Student: The target is the coat protein from Steitzviridae, and its sequence is MFADPQTITLDGAGGTAKNLVKINQDNYGSEYYLADADGLSEYRLKIRHSKETVKAGANPVDRHNVELTQYVYPTTAVPNGRTRQIYVVLRMEPGDSLTAAEDLFEALPHWLTDANSIKLLGWES
The binder is a minibinder, and it starts as SEDEAMRELFENRLRQLREILELIERNNDDPDAREKKREIIDMDKQAFMRFAEREGMDDPELIENYQRQYEELADA

The predicted pose of the binder on its target:
């Protein structure tokens, strides 16, 4: 069970901690919310698990989705506001190695260093 | 106008807040549901009041009216 609240930290270690409070829970997912005290943004963290539709002859696939959304409130300069969103989906077969799945899941966040993120925003590939 | 835009923004935030409170009521097995609703209302009020100050909202009666609406939600 994930804790309530969930903490995200902008700008990594030593950055600004944001505590998102659980606002929704069902059998396969949850949602957390923060209206930031600085009055600039709100955040949503969504966690959801699902099973993909299996075609005959195919292996079953489980999906584990984590989505973080920042909504930047409208201002005179940006009258429609802005949405920023990042998400990760781990797809794996039921009963596969949890250790192998965890290792892969953690690899991508570890690769998303400041340097690599800046290159991505600069359209490098 | 700036006043109309700010009023619309505020009304949209109240509508979103009511939707969140409904989610908490429908899906909450937590015995502290009322306390969580108060926490959500207070954080949204604080965020909006800081935003309004930053954007130069200078109608004290309008600000007081919206603050009253937040308190009415907390008391419901």
């Amino acid at each position: 069970m994930f804790a309530d609240p969930q903490t995200i930290t902008l700008d990594g270690a030593g950055g600004t901690a944001k505590n998102l409070v659980k606002i929704n829970q069902d059998n396969y997912g949850s949602e957390y919310y923060l209206a930031d005290a600085d009055g600039l943004s709100e955040y949503r963290l969504k966690i959801r698990h699902s099973k993909e539709t299996v075609k005959a002859g195919a292996n079953p696939v489980d999906r584990h989705n984590v989505e973080l959304t920042q909504y930047v409130y409208p201002t005179t300069a940006v009258p429609n506001g802005r949405t920023r969103q990042i998400y990760v989906v781990l797809r794996m077969e039921p009963g596969d190695s949890l250790t192998a799945a965890e290792d892969l899941f953690e690899a991508l966040p570890h690769w998303l260093t400041d340097a690599n993120s800046i290159k991505l925003l600069g359209w490098e590939s | 106008s700036e006043d109309e835009a700010m009023r619309e923004l505020f009304e949209n935030r109240l509508r979103q807040l009511r939707e969140i409170l409904e989610l908490i009521e429908r899906n909450n097995d937590d015995p502290d549901a009322r306390e969580k609703k108060r926490e959500i209302i207070d954080m949204d009020k604080q965020a909006f009041m800081r935003f309004a100050e930053r954007e130069g909202m200078d109608d004290p009666e309008l600000i007081e009216n919206y603050q009253r609406q937040y308190e009415e939600l907390a008391d419901a």
All the structures and binding outcomes we discuss are computed predictions; none comes from an assay. The first mutant is R50F+F51Y, on the binder's second helix. R50 lies against the target's D38, and F51 against G39, Y73 and P74. What happens?

Tutor: It is predicted to bind about as well as the starting design, so neither mutation is kept. F50 has only loose contact with A37, D38 and G39. Y51 holds F51's contacts and adds an H-bond to the backbone of P74. A gain at one position may offset a loss at the other, but the pair can't show that.

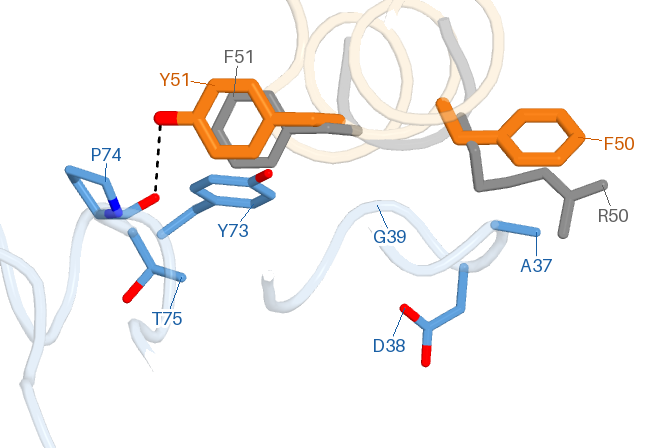
R50F and F51Y near target residues A37, D38, G39, Y73, P74 and T75; the old side chains are gray, the new ones orange and the target blue. These views use one predicted model apiece and draw its polar contacts as dashes; the description keeps to bonds found in a majority of the models.

Student: Next is I40M+R54L, also on helix 2. I40 covers the target's V21, while R54 H-bonds to the backbone of D38 and lies along L40. Does this mutant gain or lose?

Tutor: It is predicted to bind worse, and the starting design remains the best. Neither new side chain is placed with confidence, so the contacts can't explain the result. Leucine certainly can't make arginine's side-chain H-bond, which may contribute, but the two mutations are never separated.

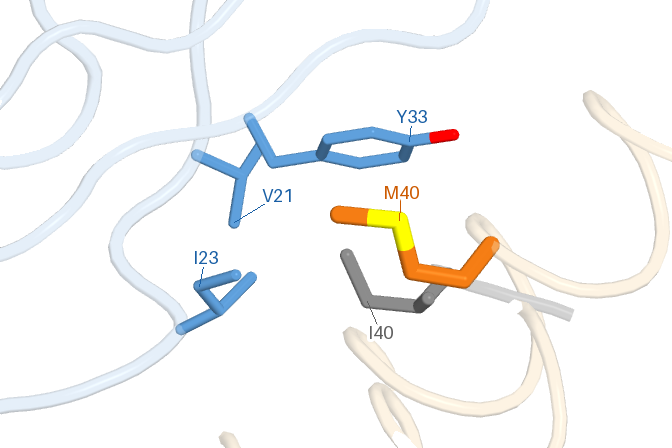
I40M near target residues V21, I23 and Y33.

Student: Now Q16R, on helix 1. Q16 H-bonds to the target's Y33 and E42. What does arginine do there?

Tutor: The mutation is computed to be favorable, and R16 is carried forward. It gives up the H-bonds for a salt bridge with E42 and also lies against Y71. One drawback is that it sits close to R44, which has the same charge. Nearby, L9 now reaches T75 and T76, and N12 H-bonds to Y71. A likely reason for the gain is that a positive side chain suits the acidic E42 better than a neutral one.

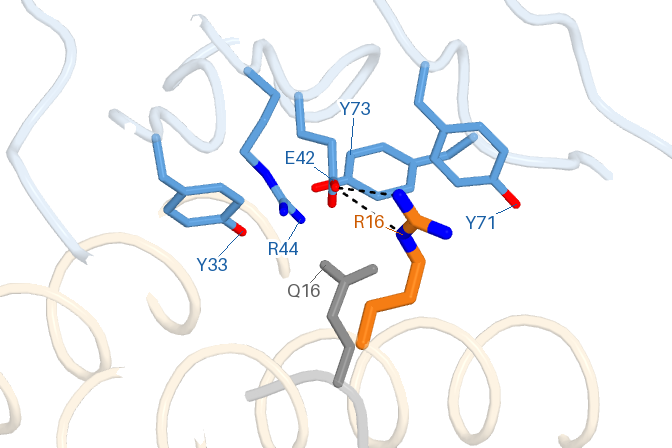
Q16R near target residues Y33, E42, R44, Y71 and Y73.

Student: What if the same position becomes proline, R16P?

Tutor: That is predicted to impair binding severely, so R16 stays. P16 has no lasting contact with the target: the salt bridge with E42 and the contact with Y71 are gone, as is N12's H-bond to Y71. I20 does come to rest on R44. Proline also tends to disrupt a helix, which probably adds to the damage.

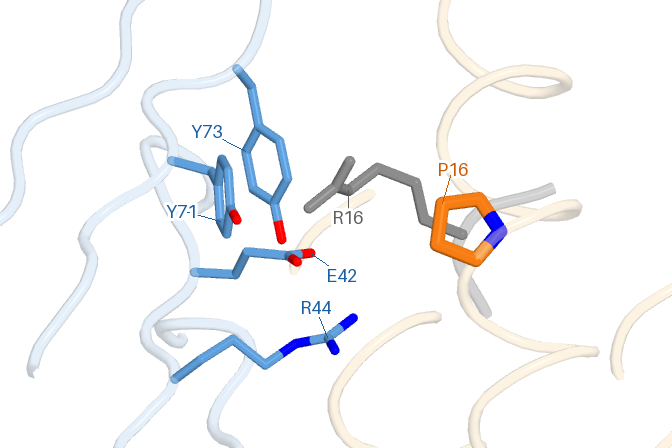
R16P near target residues E42, R44, Y71 and Y73.

Student: The next mutant is E39S+F51Y, both on helix 2. E39 has no lasting contact with the target, and F51 now touches G39, P74 and T75 only lightly. How does it do?

Tutor: It is predicted to bind worse than the best design so far, which is unchanged. Y51 H-bonds to the backbone of P74 and lies against T75, while S39 still has no lasting contact. Elsewhere, N12 loses its H-bond to Y71, and R13 loses one to the backbone of G39. Those losses may matter, but neither mutation can be singled out.

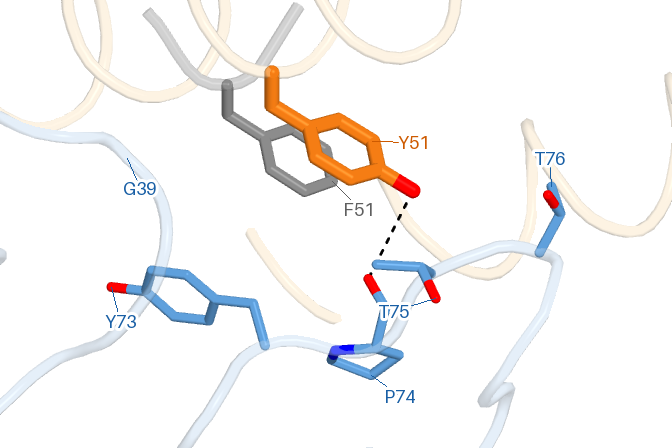
F51Y near target residues G39, Y73, P74, T75 and T76.

Student: Then A47S, in the middle of helix 2, where A47 makes only slight contact with D36, A37 and G39. Does a hydroxyl change much?

Tutor: Yes, binding is predicted to improve by a large margin, and S47 is carried forward. The serine lies against A35 and H-bonds to the backbone of D36. M43 also gains contact with V21, though R13 loses its H-bond to the backbone of G39. Serine is nearly as small as alanine but can H-bond, which probably suits this tight, polar spot.

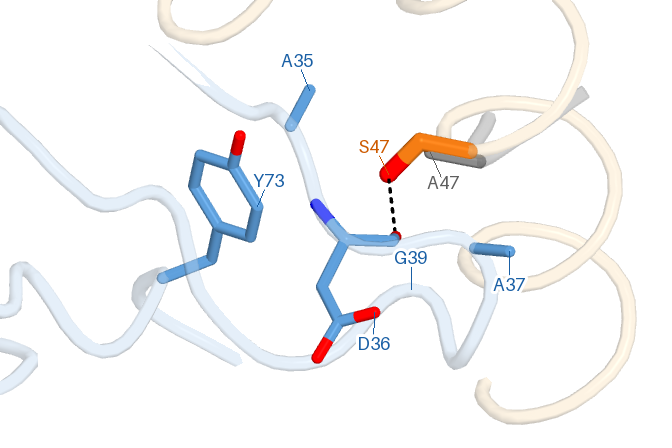
A47S near target residues A35, D36, A37, G39 and Y73.

Student: Back on helix 1, L9 rests on P74, T75 and T76. What about L9Y?

Tutor: This one is computed to be strongly unfavorable, and L9 is retained. Y9 lies against Y73 and P74 but leaves both threonines. R13 and R54 gain H-bonds, to Y73 and to the backbone of G39, while N12 loses its H-bond to Y71 and D44 its contact with Y33. The bulky ring probably fits this site less well than leucine.

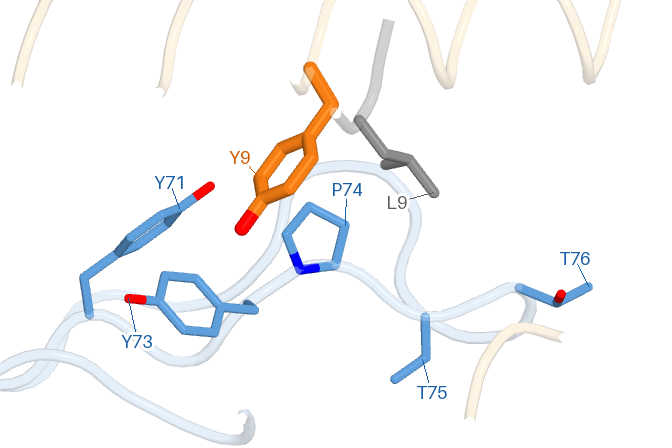
L9Y near target residues Y71, Y73, P74, T75 and T76.

Student: R13, one turn further along, lies against the target's Y73. Could methionine replace it, as R13M?

Tutor: The model expects much worse binding, so R13 stays. M13 still covers Y73, but L9 loses T75 and T76, and N12 loses its H-bond to Y71. F51 and R54 gain contacts, with P74 and the backbone of G39. Methionine lacks arginine's charge, which may be part of the cause, though the contacts don't fully account for so large a drop.

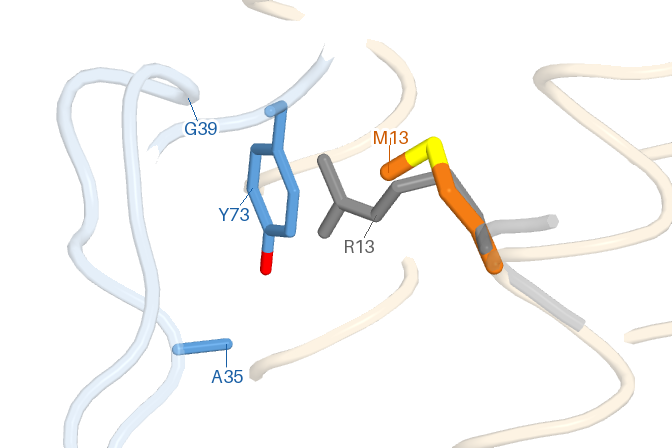
R13M near target residues A35, G39 and Y73.

Student: L23M is next. L23, near the end of helix 1, only grazes I23, N24, E31 and R44.

Tutor: It makes no real difference to predicted binding, and L23 is kept. M23 settles more firmly on I23 and N24, R13 regains its H-bond to the backbone of G39, and F51 reaches T75. Against that, N12 loses its H-bond to Y71 and E55 its contact with T75. These changes may simply balance.

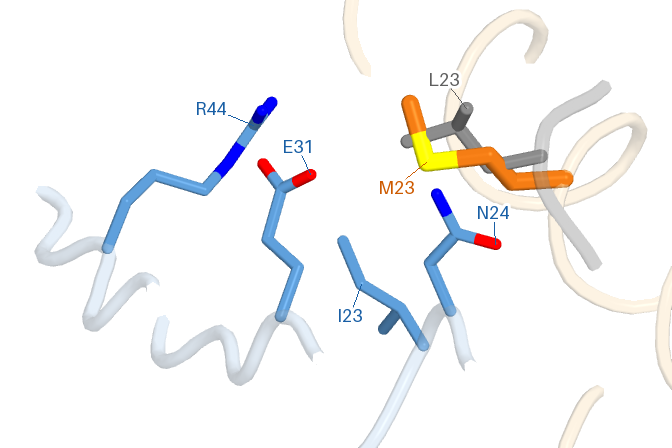
L23M near target residues I23, N24, E31 and R44.

Student: R50 comes up again, alone this time, as R50T. The arginine lies against D38 and G39.

Tutor: Predicted binding is about the same, so the best design so far keeps R50. T50 still touches D38 and G39 and adds an H-bond to the backbone of A37. Losing arginine's positive charge beside D38 may cancel that gain.

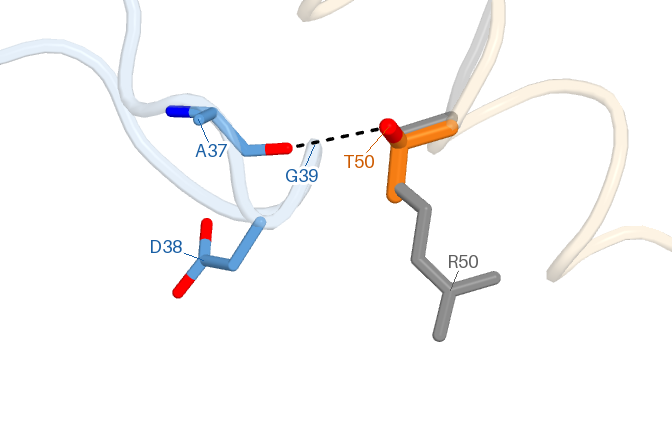
R50T near target residues A37, D38 and G39.

Student: And D32E, in the loop between the helices?

Tutor: It is computed to be neutral and isn't adopted. Neither side chain has lasting contact with the target, and both are acidic, so little change is unsurprising. R16 is no longer listed close to R44, but that brings no predicted benefit.

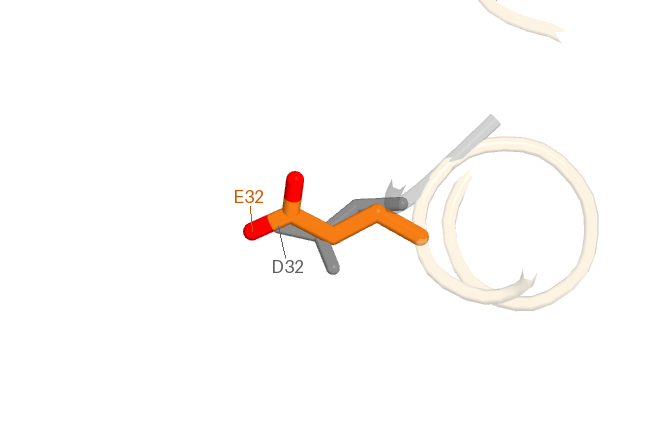
D32E, with no target residue close enough to be drawn.

Student: N12 on helix 1 H-bonds to Y71, a contact that keeps coming and going. What does N12L do?

Tutor: It is predicted to bind about equally well, and N12 remains. L12 gives up the H-bond and lies against P74 instead, while R13 and F51 gain contacts with the backbone of G39 and with T75. So the H-bond to Y71 doesn't look essential, and its loss alone probably doesn't explain the weaker mutants.

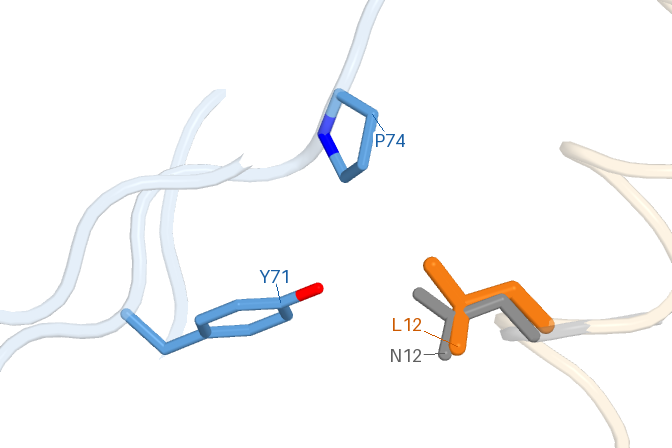
N12L near target residues Y71 and P74.

Student: What about a smaller change at position 9, L9V?

Tutor: No clear change in binding is predicted, and the leucine is kept. V9 touches the same P74, T75 and T76. Both side chains are compact and greasy, which is probably what this position needs.

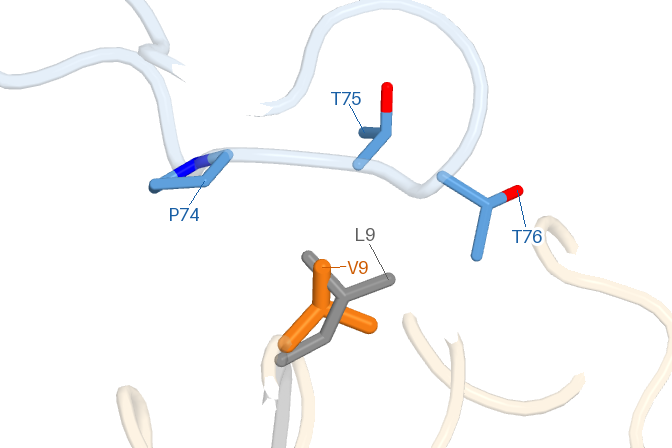
L9V near target residues P74, T75 and T76.

Student: I20L reshapes a side chain that sits on I23 and Y33. Is the shape important?

Tutor: Apparently not: the mutant is computed to bind as well as the best design so far, which stays as it is. L20 keeps both contacts. The two residues are equal in size and equally hydrophobic, so they are probably interchangeable here.

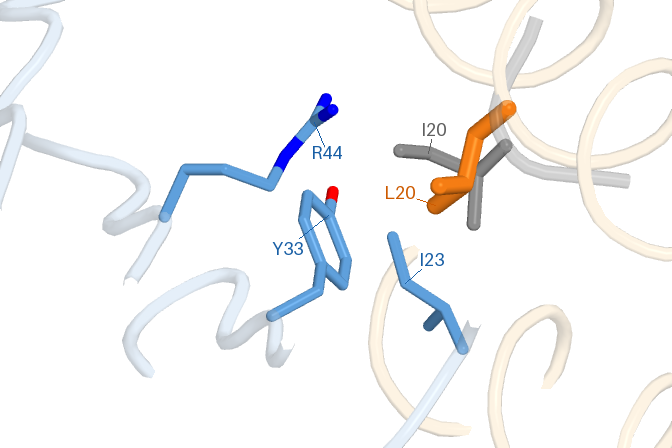
I20L near target residues I23, Y33 and R44.

Student: Now L9F+N27K. N27, in the loop after helix 1, H-bonds to the target's N24.

Tutor: The pair is predicted to impair binding, and neither mutation is taken up. F9 moves onto Y73 and P74, away from the threonines, much as Y9 does. K27 loses the H-bond and only brushes N24 and Q25. N12, R16 and I40 also lose contacts, with Y71, Y71 and Y33. Both mutations could contribute, and the pair can't divide the blame.

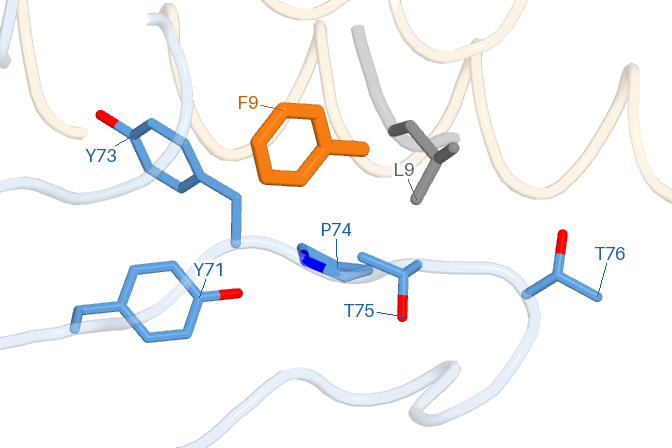
L9F near target residues Y71, Y73, P74, T75 and T76.

Student: I24V+R50H combines I24, which sits on I23 from helix 1, with the familiar R50.

Tutor: Predicted binding is essentially unchanged, so both original residues stay. V24 still covers I23, and H50 trades contact with D38 and G39 for an H-bond to the backbone of A37. I40 loses V21, while R13 gains the backbone of G39.

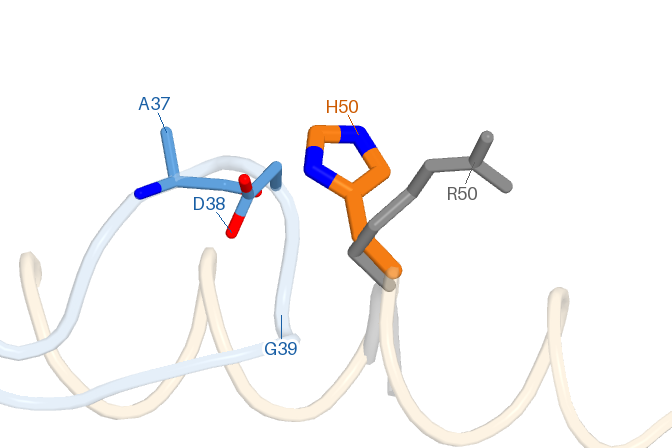
R50H near target residues A37, D38 and G39.

Student: The last mutant is N27S+F51Q. N27 H-bonds to N24, and F51 lies against G39.

Tutor: It is predicted to bind better, and both mutations are carried forward. S27 rests on N24 and H-bonds to the backbone of Q25. Q51 stays on G39 and H-bonds to the backbone of P74. A5 and E55 now reach T76, though D44 loses Y33. Small or polar side chains that can H-bond to exposed backbone probably help, but the credit belongs to the pair.

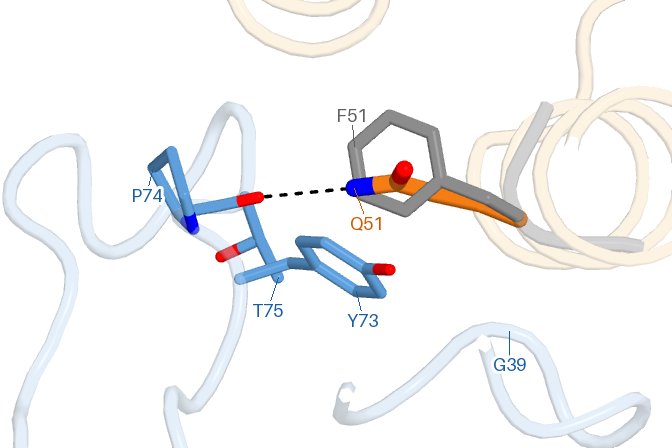
F51Q near target residues G39, Y73, P74 and T75.

Student: So which design is the best overall?

Tutor: This last one, which carries Q16R, A47S, N27S and F51Q and is predicted to bind far better than the start: SEDEAMRELFENRLRRLREILELIERSNDDPDAREKKREIIDMDKQSFMRQAEREGMDDPELIENYQRQYEELADA

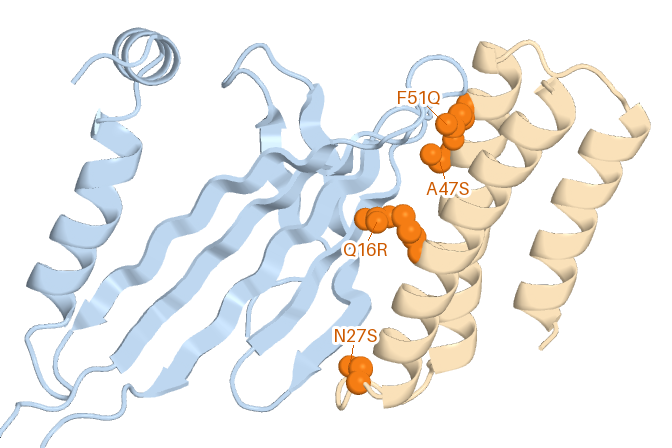
The whole complex, with the target pale blue, the binder pale orange and the side chains that differ from the start shown as orange spheres.

Student: What does this target want from a binder, then?

Tutor: On helix 1, the predictions favor a compact aliphatic residue at 9, against P74 and T75, and disfavor tyrosine; phenylalanine is doubtful, having been tried only alongside N27K. They favor arginine at 13, by Y73, and at 16, where it pairs with E42, and they strongly disfavor proline at 16. Positions 20, 23 and 24 accept similar hydrophobic residues near I23 and N24.

On helix 2, serine at 47 is favored for its H-bond to the backbone of D36. Keeping I40 on V21 and R54 on the backbone of D38 looks prudent, though they were changed only together. Position 50 is tolerant. Serine at 27 and glutamine at 51 are favored as a pair.

In short, put small hydrophobic residues on the greasy patches, arginine by E42, and small polar residues where the target's backbone is exposed.